The starting design is a 94-residue minibinder that lays its second and third helices against the target, a bacterial HigA2-like helix-turn-helix domain-containing protein. Its first helix and a loop add further contacts.

Target: MSNIIQVTESNGNVFKDIGFSREQSNKLATKSYLMMQIESLIKKKGMTHDQASKLMGVSRPCVSDVMRGRIDKFTIGALVDMLTKAGLRI

Starting design: QSPEELGEEFLEEVLDVLEEAGISPEIIKEVMYEIKQMVQGFQFAIYFPGEPTLEDILEKAIKRFKREAERRGISEKVQRKVINLLKKFVKKLQ

Backbone model:
Amino acid sequence: MSNIIQVTESNGNVFKDIGFSREQSNKLATKSYLMMQIESLIKKKGMTHDQASKLMGVSRPCVSDVMRGRIDKFTIGALVDMLTKAGLRI
Amino acid sequence: QSPEELGEEFLEEVLDVLEEAGISPEIIKEVMYEIKQMVQGFQFAIYFPGEPTLEDILEKAIKRFKREAERRGISEKVQRKVINLLKKFVKKLQ
Repeated sequence: MSNIIQVTESNGNVFKDIGFSREQSNKLATKSYLMMQIESLIKKKGMTHDQASKLMGVSRPCVSDVMRGRIDKFTIGALVDMLTKAGLRI
Repeated sequence: QSPEELGEEFLEEVLDVLEEAGISPEIIKEVMYEIKQMVQGFQFAIYFPGEPTLEDILEKAIKRFKREAERRGISEKVQRKVINLLKKFVKKLQ
């Protein structure tokens, strides 16, 4: 449950290794993790993008952007809000 | 084709290579997770141009992929196939 705050320390931070700054790589890794959790939830529950958008309180294009990995379009707070509305405790 | 569509095609191609090579499902899961993060890094660099550039990212992504693939016992032949796909993907983004 608290793993969202701690990026995996096995140094697995792909973004750092491919050249992003320390600060930016930490943010990108956190966003990537949260987006993949949302994607996994949608797929495991068999939700359409329409169903997911209603559940998470966002637009259908927003859900599509998550599924497509548009990491540039989201803040960490927005992704946490989506997971919270889907019933995941952060 | 959009960067997102190119990225999805690339990920499918990598998955096919790993499956055809008989790589275990657990290793495939780990590799695909990391490659998906690399794709997100390329997409971010396209939408926020600057440092690192696509070329910087490609060079470092190849290096990291080789290191992690070797630790996982992935053959050099399979590594070359994935690296060729990665170079092709980045070329299409340009």

All structures and substitution effects here are inferred from computational predictions, not measured. Each candidate is built on the template, the best design so far.

## Lys60Asn

Where does Lys60Asn stand relative to the template in binding the target?

Prediction: Far behind. On binder helix 3, Lys60 rests against target Ile18 and Gly19. With asparagine, the binder cannot be placed reliably. The shorter polar side chain may be unable to replace lysine's long hydrocarbon stem.

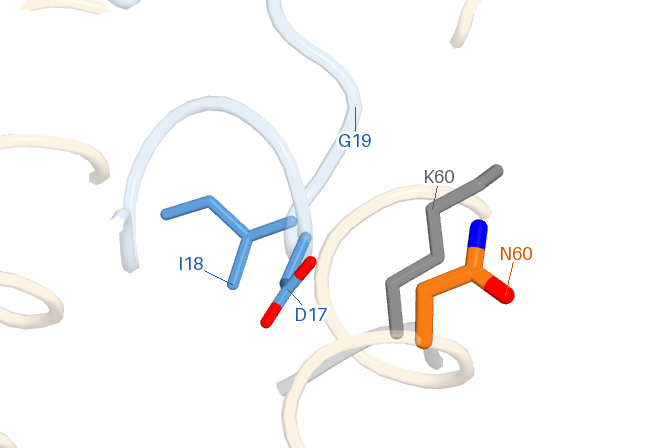
Lys60Asn laid onto the template's pose, with the old side chain gray, the new one orange, and target Asp17, Ile18 and Gly19 blue. Here and below, any dashes link polar atoms that lie close in one sampled model; some don't hold up in repeat predictions, and the text doesn't count them.

## Glu4Tyr

With Glu4Tyr, would the binder hold the target more firmly?

Prediction: No, less firmly. Glu4, on binder helix 1, lies against target Arg68 and Arg70, forming a salt bridge with the latter. Tyrosine still meets Arg70 and hydrogen-bonds to target Asp72, but binder Phe44 loses Asp72 and binder Tyr47 loses Arg70. A neutral ring probably suits these arginines less than an acid does.

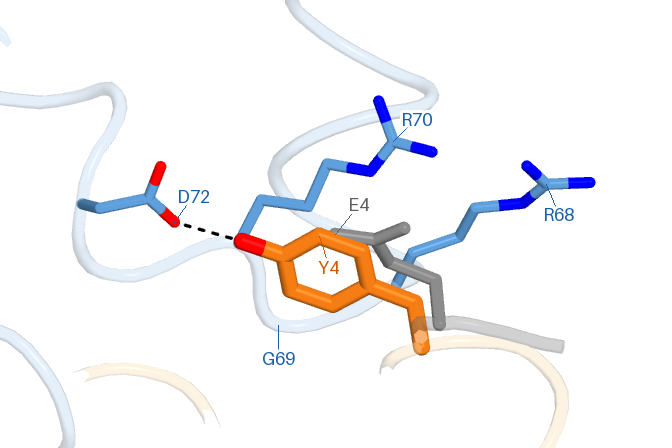
Glu4Tyr with target Arg68, Gly69, Arg70 and Asp72.

## Lys36Ala

Tighter or looser binding after Lys36Ala?

Prediction: Looser. Lys36, on binder helix 2, leans on target Met36 and pairs with target Glu39. Alanine only grazes the methionine, and binder Phe44 loses contact with target Gln24 and Asp72. The missing salt bridge is a likely cause.

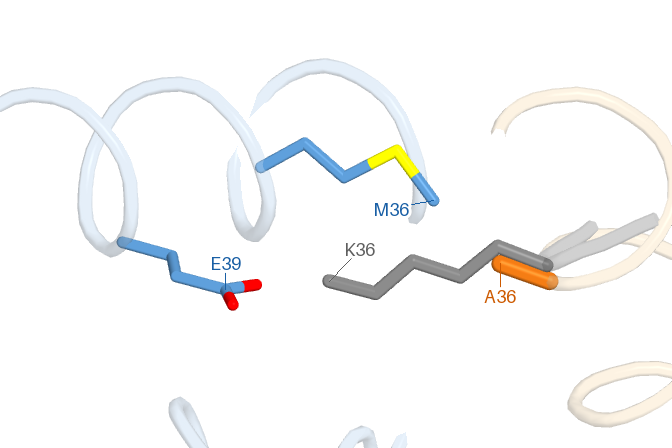
Lys36Ala with target Met36 and Glu39.

## Lys36Arg

Does Lys36Arg improve recognition of the target?

Prediction: No, recognition is essentially unaffected. Arginine preserves both the packing against target Met36 and the salt bridge to target Glu39, suggesting that either long, positive side chain serves. The template keeps lysine.

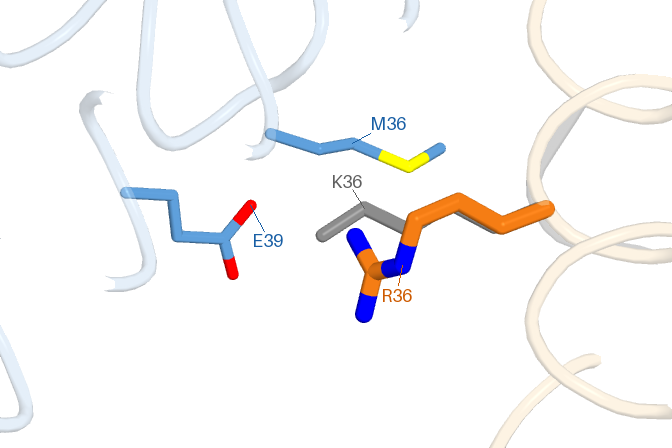
Lys36Arg with target Met36 and Glu39.

## Tyr47Glu

Rank Tyr47Glu against the template: which binds more strongly?

Prediction: Neither; they look equivalent. Tyr47, on binder helix 2, sits against target Arg70 and Asp72. Glutamate forms a salt bridge with Arg70 but brings its negative charge near Asp72, and these effects may cancel. Elsewhere, binder Glu8 reaches target Arg68 while binder Phe44 loses Asp72. Tyrosine stays.

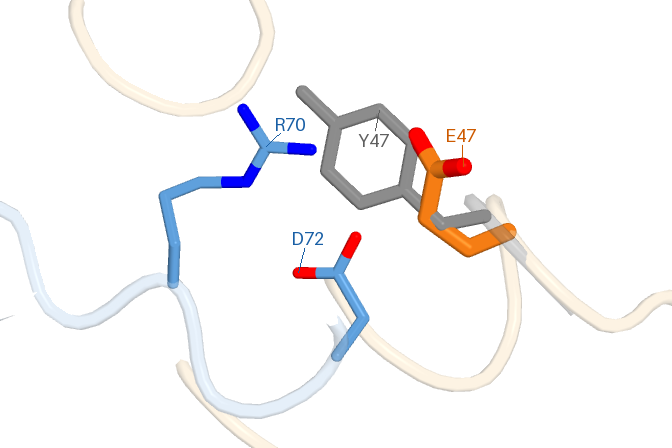
Tyr47Glu with target Arg70 and Asp72.

## Ala61Ser

Where does the Ala61Ser candidate stand against the template?

Prediction: Level with it. At this position on binder helix 3, alanine and serine both just brush target Ile18. The added hydroxyl finds no new partner on the target, and the substitution is not kept.

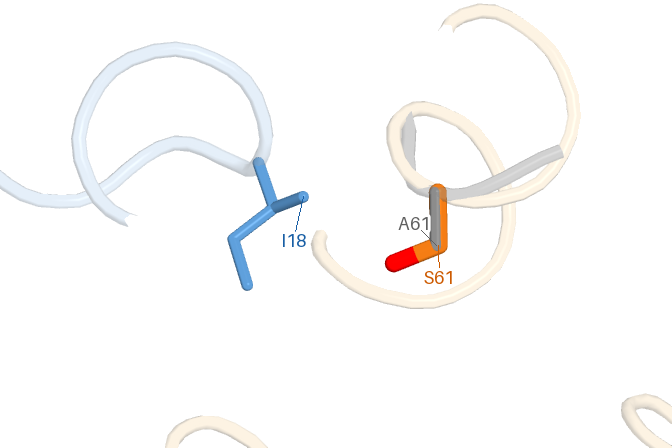
Ala61Ser with target Ile18.

## Phe48Gln

Would Phe48Gln give the binder a firmer hold?

Prediction: Yes, a firmer one. Phe48, in the binder's loop, presses against target Asp72, whereas glutamine makes no lasting contact with the target. Removing a hydrophobic ring from beside a carboxylate may leave that charge better hydrated, though the contacts alone do not explain the gain. This candidate becomes the template.

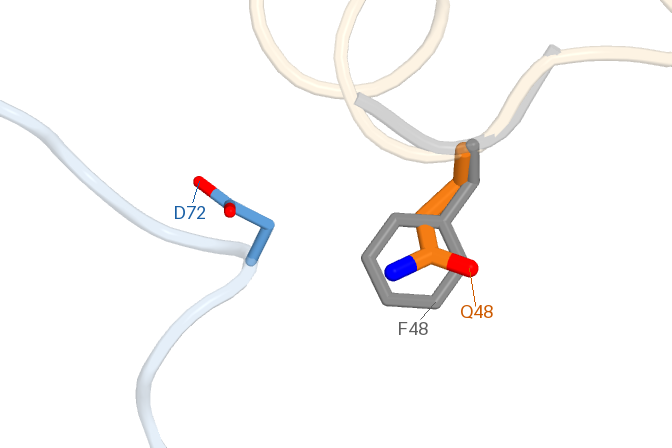
Phe48Gln with target Asp72.

## Glu4Arg

Is binding tighter or looser after Glu4Arg?

Prediction: Much looser. In the current template, binder Glu4 forms salt bridges with target Arg68 and Arg70. Arginine gives these up and lies against target Met67 and Arg68, while binder Gln40 loses target Ile71. Turning attraction into repulsion plausibly explains why the setback is larger than with neutral tyrosine.

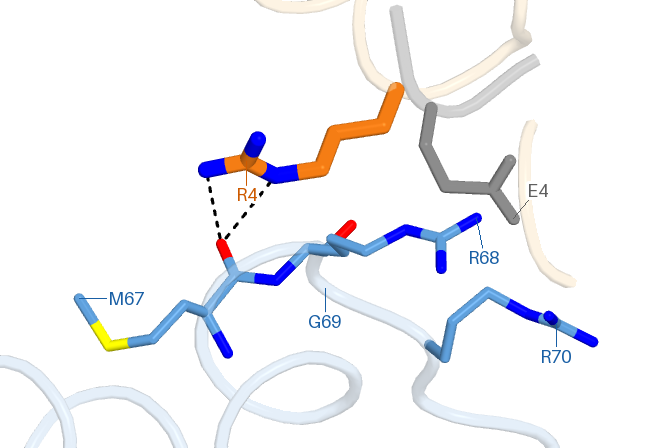
Glu4Arg with target Met67, Arg68, Gly69 and Arg70.

## Pro52Trp

Does Pro52Trp confer better recognition of the target?

Prediction: No, recognition stays about the same. Pro52, in the binder's loop, nestles against target Gly19 and Phe20. Tryptophan retains only Phe20, which binder Ile57 no longer contacts. The larger ring seems to rearrange the packing without improving it, and proline stays.

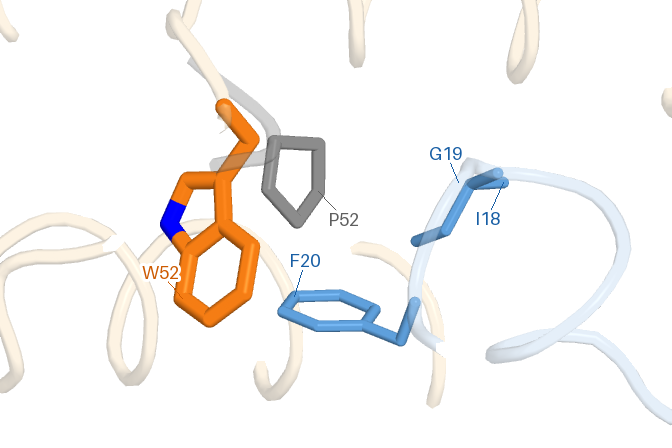
Pro52Trp with target Ile18, Gly19 and Phe20.

## Glu51Gln

Which binds more strongly, the Glu51Gln candidate or the template?

Prediction: Neither has a clear edge. Glutamate and glutamine at this binder loop position both only skim target Gln24, so the negative charge appears to contribute little. The template is unchanged.

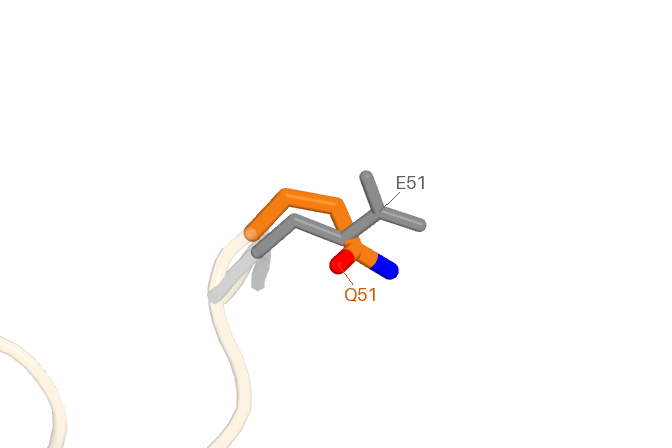
Glu51Gln, with no target residue close enough to be drawn.

## Gly41Asn

Where does Gly41Asn place relative to the template?

Prediction: Far behind it. Gly41, on binder helix 2, lightly touches target Phe15, Ile18 and Phe20. With asparagine, no dependable bound arrangement emerges. Glycine probably lets the helix approach this hydrophobic patch closely, leaving little room for a polar side chain. A faint contact need not mean that a position is free to change.

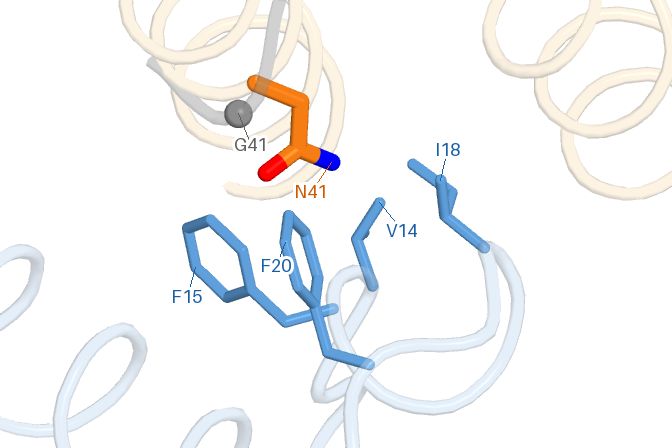
Gly41Asn laid onto the template's pose, with target Val14, Phe15, Ile18 and Phe20.

## Tyr33Leu

Would the binder grip the target more firmly with Tyr33Leu?

Prediction: No, about as firmly as before. Tyr33, on binder helix 2, rests on target Met36, and leucine does likewise. Hydrophobic bulk seems sufficient here, without the ring or hydroxyl. The template retains tyrosine.

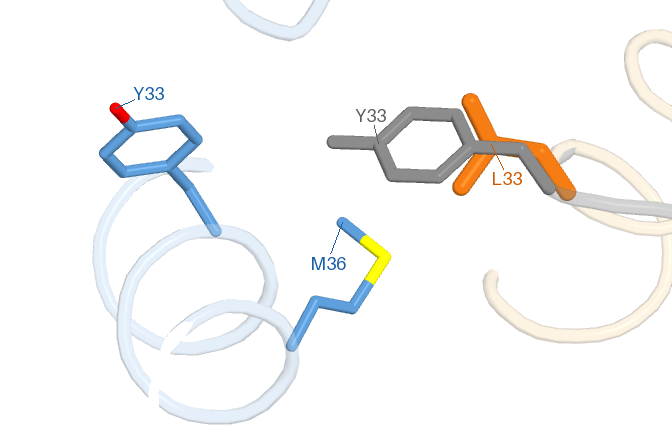
Binder Tyr33Leu with the target's own Tyr33 and Met36.

## Glu51Asp

Tighter or looser binding with Glu51Asp?

Prediction: Neither, really. Shortening this acid in the binder's loop removes its glancing contact with target Gln24. As with glutamine, the result suggests a position peripheral to the interface. Glutamate stays.

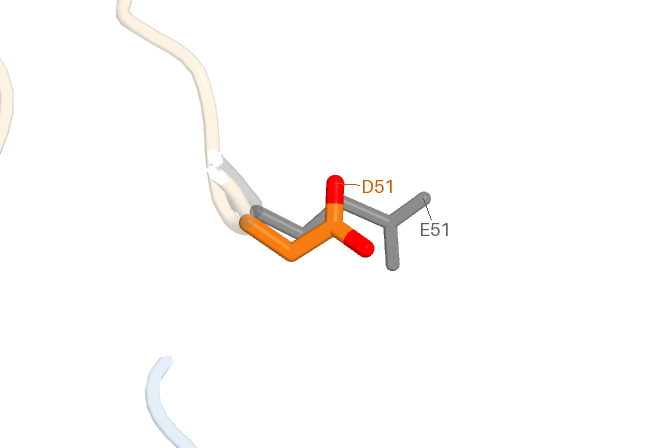
Glu51Asp, with no target residue near enough to be shown.

## Lys36Leu

Is the target better recognized after Lys36Leu?

Prediction: No, recognition worsens. Leucine maintains the binder's packing against target Met36 but cannot pair with target Glu39. Since alanine also falls behind while arginine holds level, the positive charge appears to be what matters.

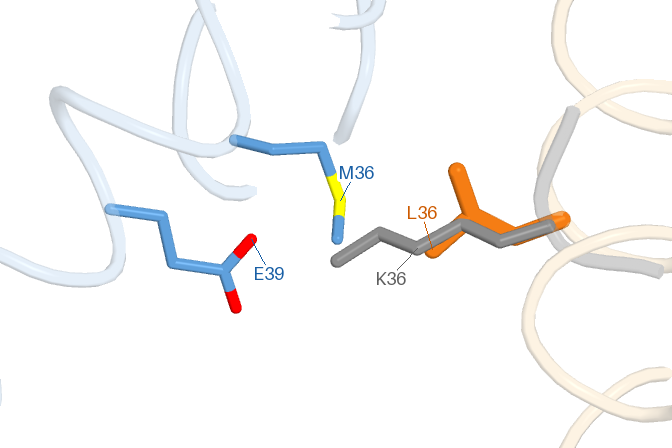
Lys36Leu with target Met36 and Glu39.

## Asp56Asn

Rank Asp56Asn against the template: which is the stronger binder?

Prediction: Neither; they appear comparable. Asp56, on binder helix 3, has only marginal contact with target Ile18, as does asparagine. No salt bridge to the target is at stake, which may explain the tolerance. The substitution is not carried forward.

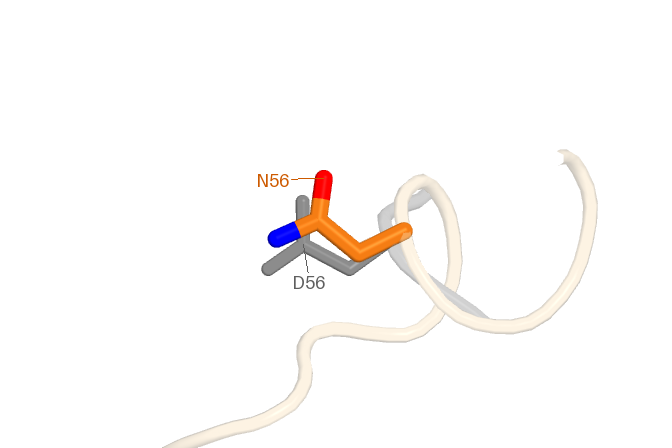
Asp56Asn, with no target residue close enough to appear.

## Gln43Leu

Where does Gln43Leu stand relative to the template in binding?

Prediction: Ahead of it. Gln43, on binder helix 2, only grazes target Arg68 and Gly69, whereas leucine settles against Gly69. Binder Gln40 also gains contact with Gly69, and binder Glu5 forms a salt bridge with Arg68. Leucine may fit the surface that glycine leaves exposed, helping nearby residues seat themselves. This candidate becomes the template.

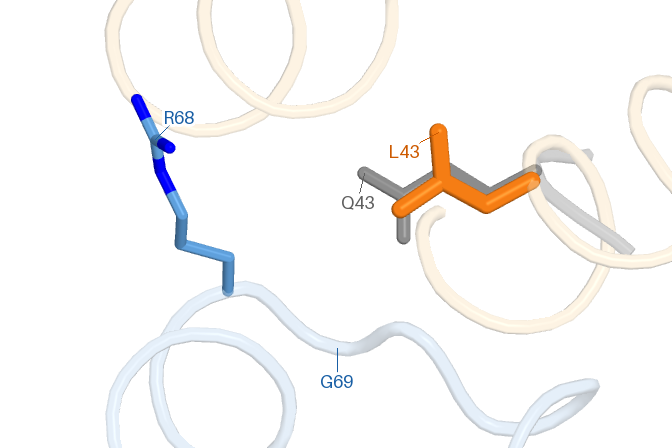
Gln43Leu with target Arg68 and Gly69.

## The resulting design

The best design overall carries Phe48Gln and Gln43Leu. It is predicted to bind far better than the starting design, and its interface is modelled with confidence.

Final design: QSPEELGEEFLEEVLDVLEEAGISPEIIKEVMYEIKQMVQGFLFAIYQPGEPTLEDILEKAIKRFKREAERRGISEKVQRKVINLLKKFVKKLQ

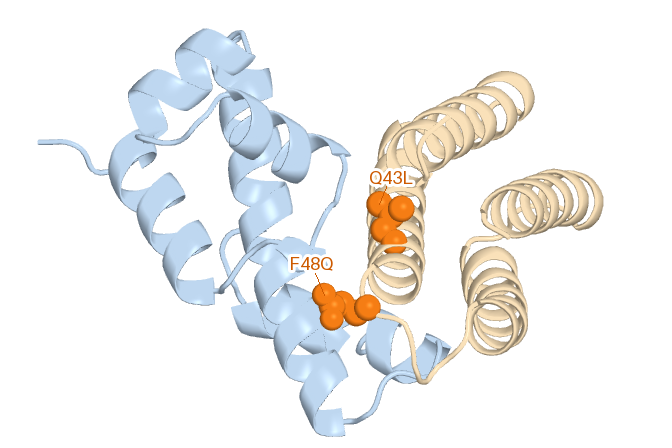
The final complex, with the target pale blue, the binder pale orange, and the Phe48Gln and Gln43Leu side chains as orange spheres.

## What the target wants

The predictions favor a binder that covers the target's hydrophobic patch at Val14, Phe15, Ile18 and Phe20. Binder Gln37, Gln40, Phe44, Ile57 and Lys60 supply much of this packing, with Gln40 also hydrogen-bonding to target Ser32. Of these, only Lys60 is tested by substitution, so the roles of the others rest on modelled contacts. Glycine at binder position 41 and lysine at 60 are strongly preferred to asparagine.

Around the patch, the predictions favor complementary charges: an acid at binder position 4 for target Arg68 and Arg70, and lysine or arginine at binder position 36 for target Glu39. In the final model, binder Glu5 and Glu8 also pair with Arg68, and binder Arg64 and Arg67 with target Asp17.

On the binder, leucine is favored over glutamine at 43, and glutamine over phenylalanine at 48. Positions 33, 47, 51, 52, 56 and 61 tolerate the substitutions tried without clear benefit. The predictions argue against crowding Gly41, shortening Lys60 to asparagine, removing the positive charge at 36, and neutralizing or, above all, reversing the negative charge at 4.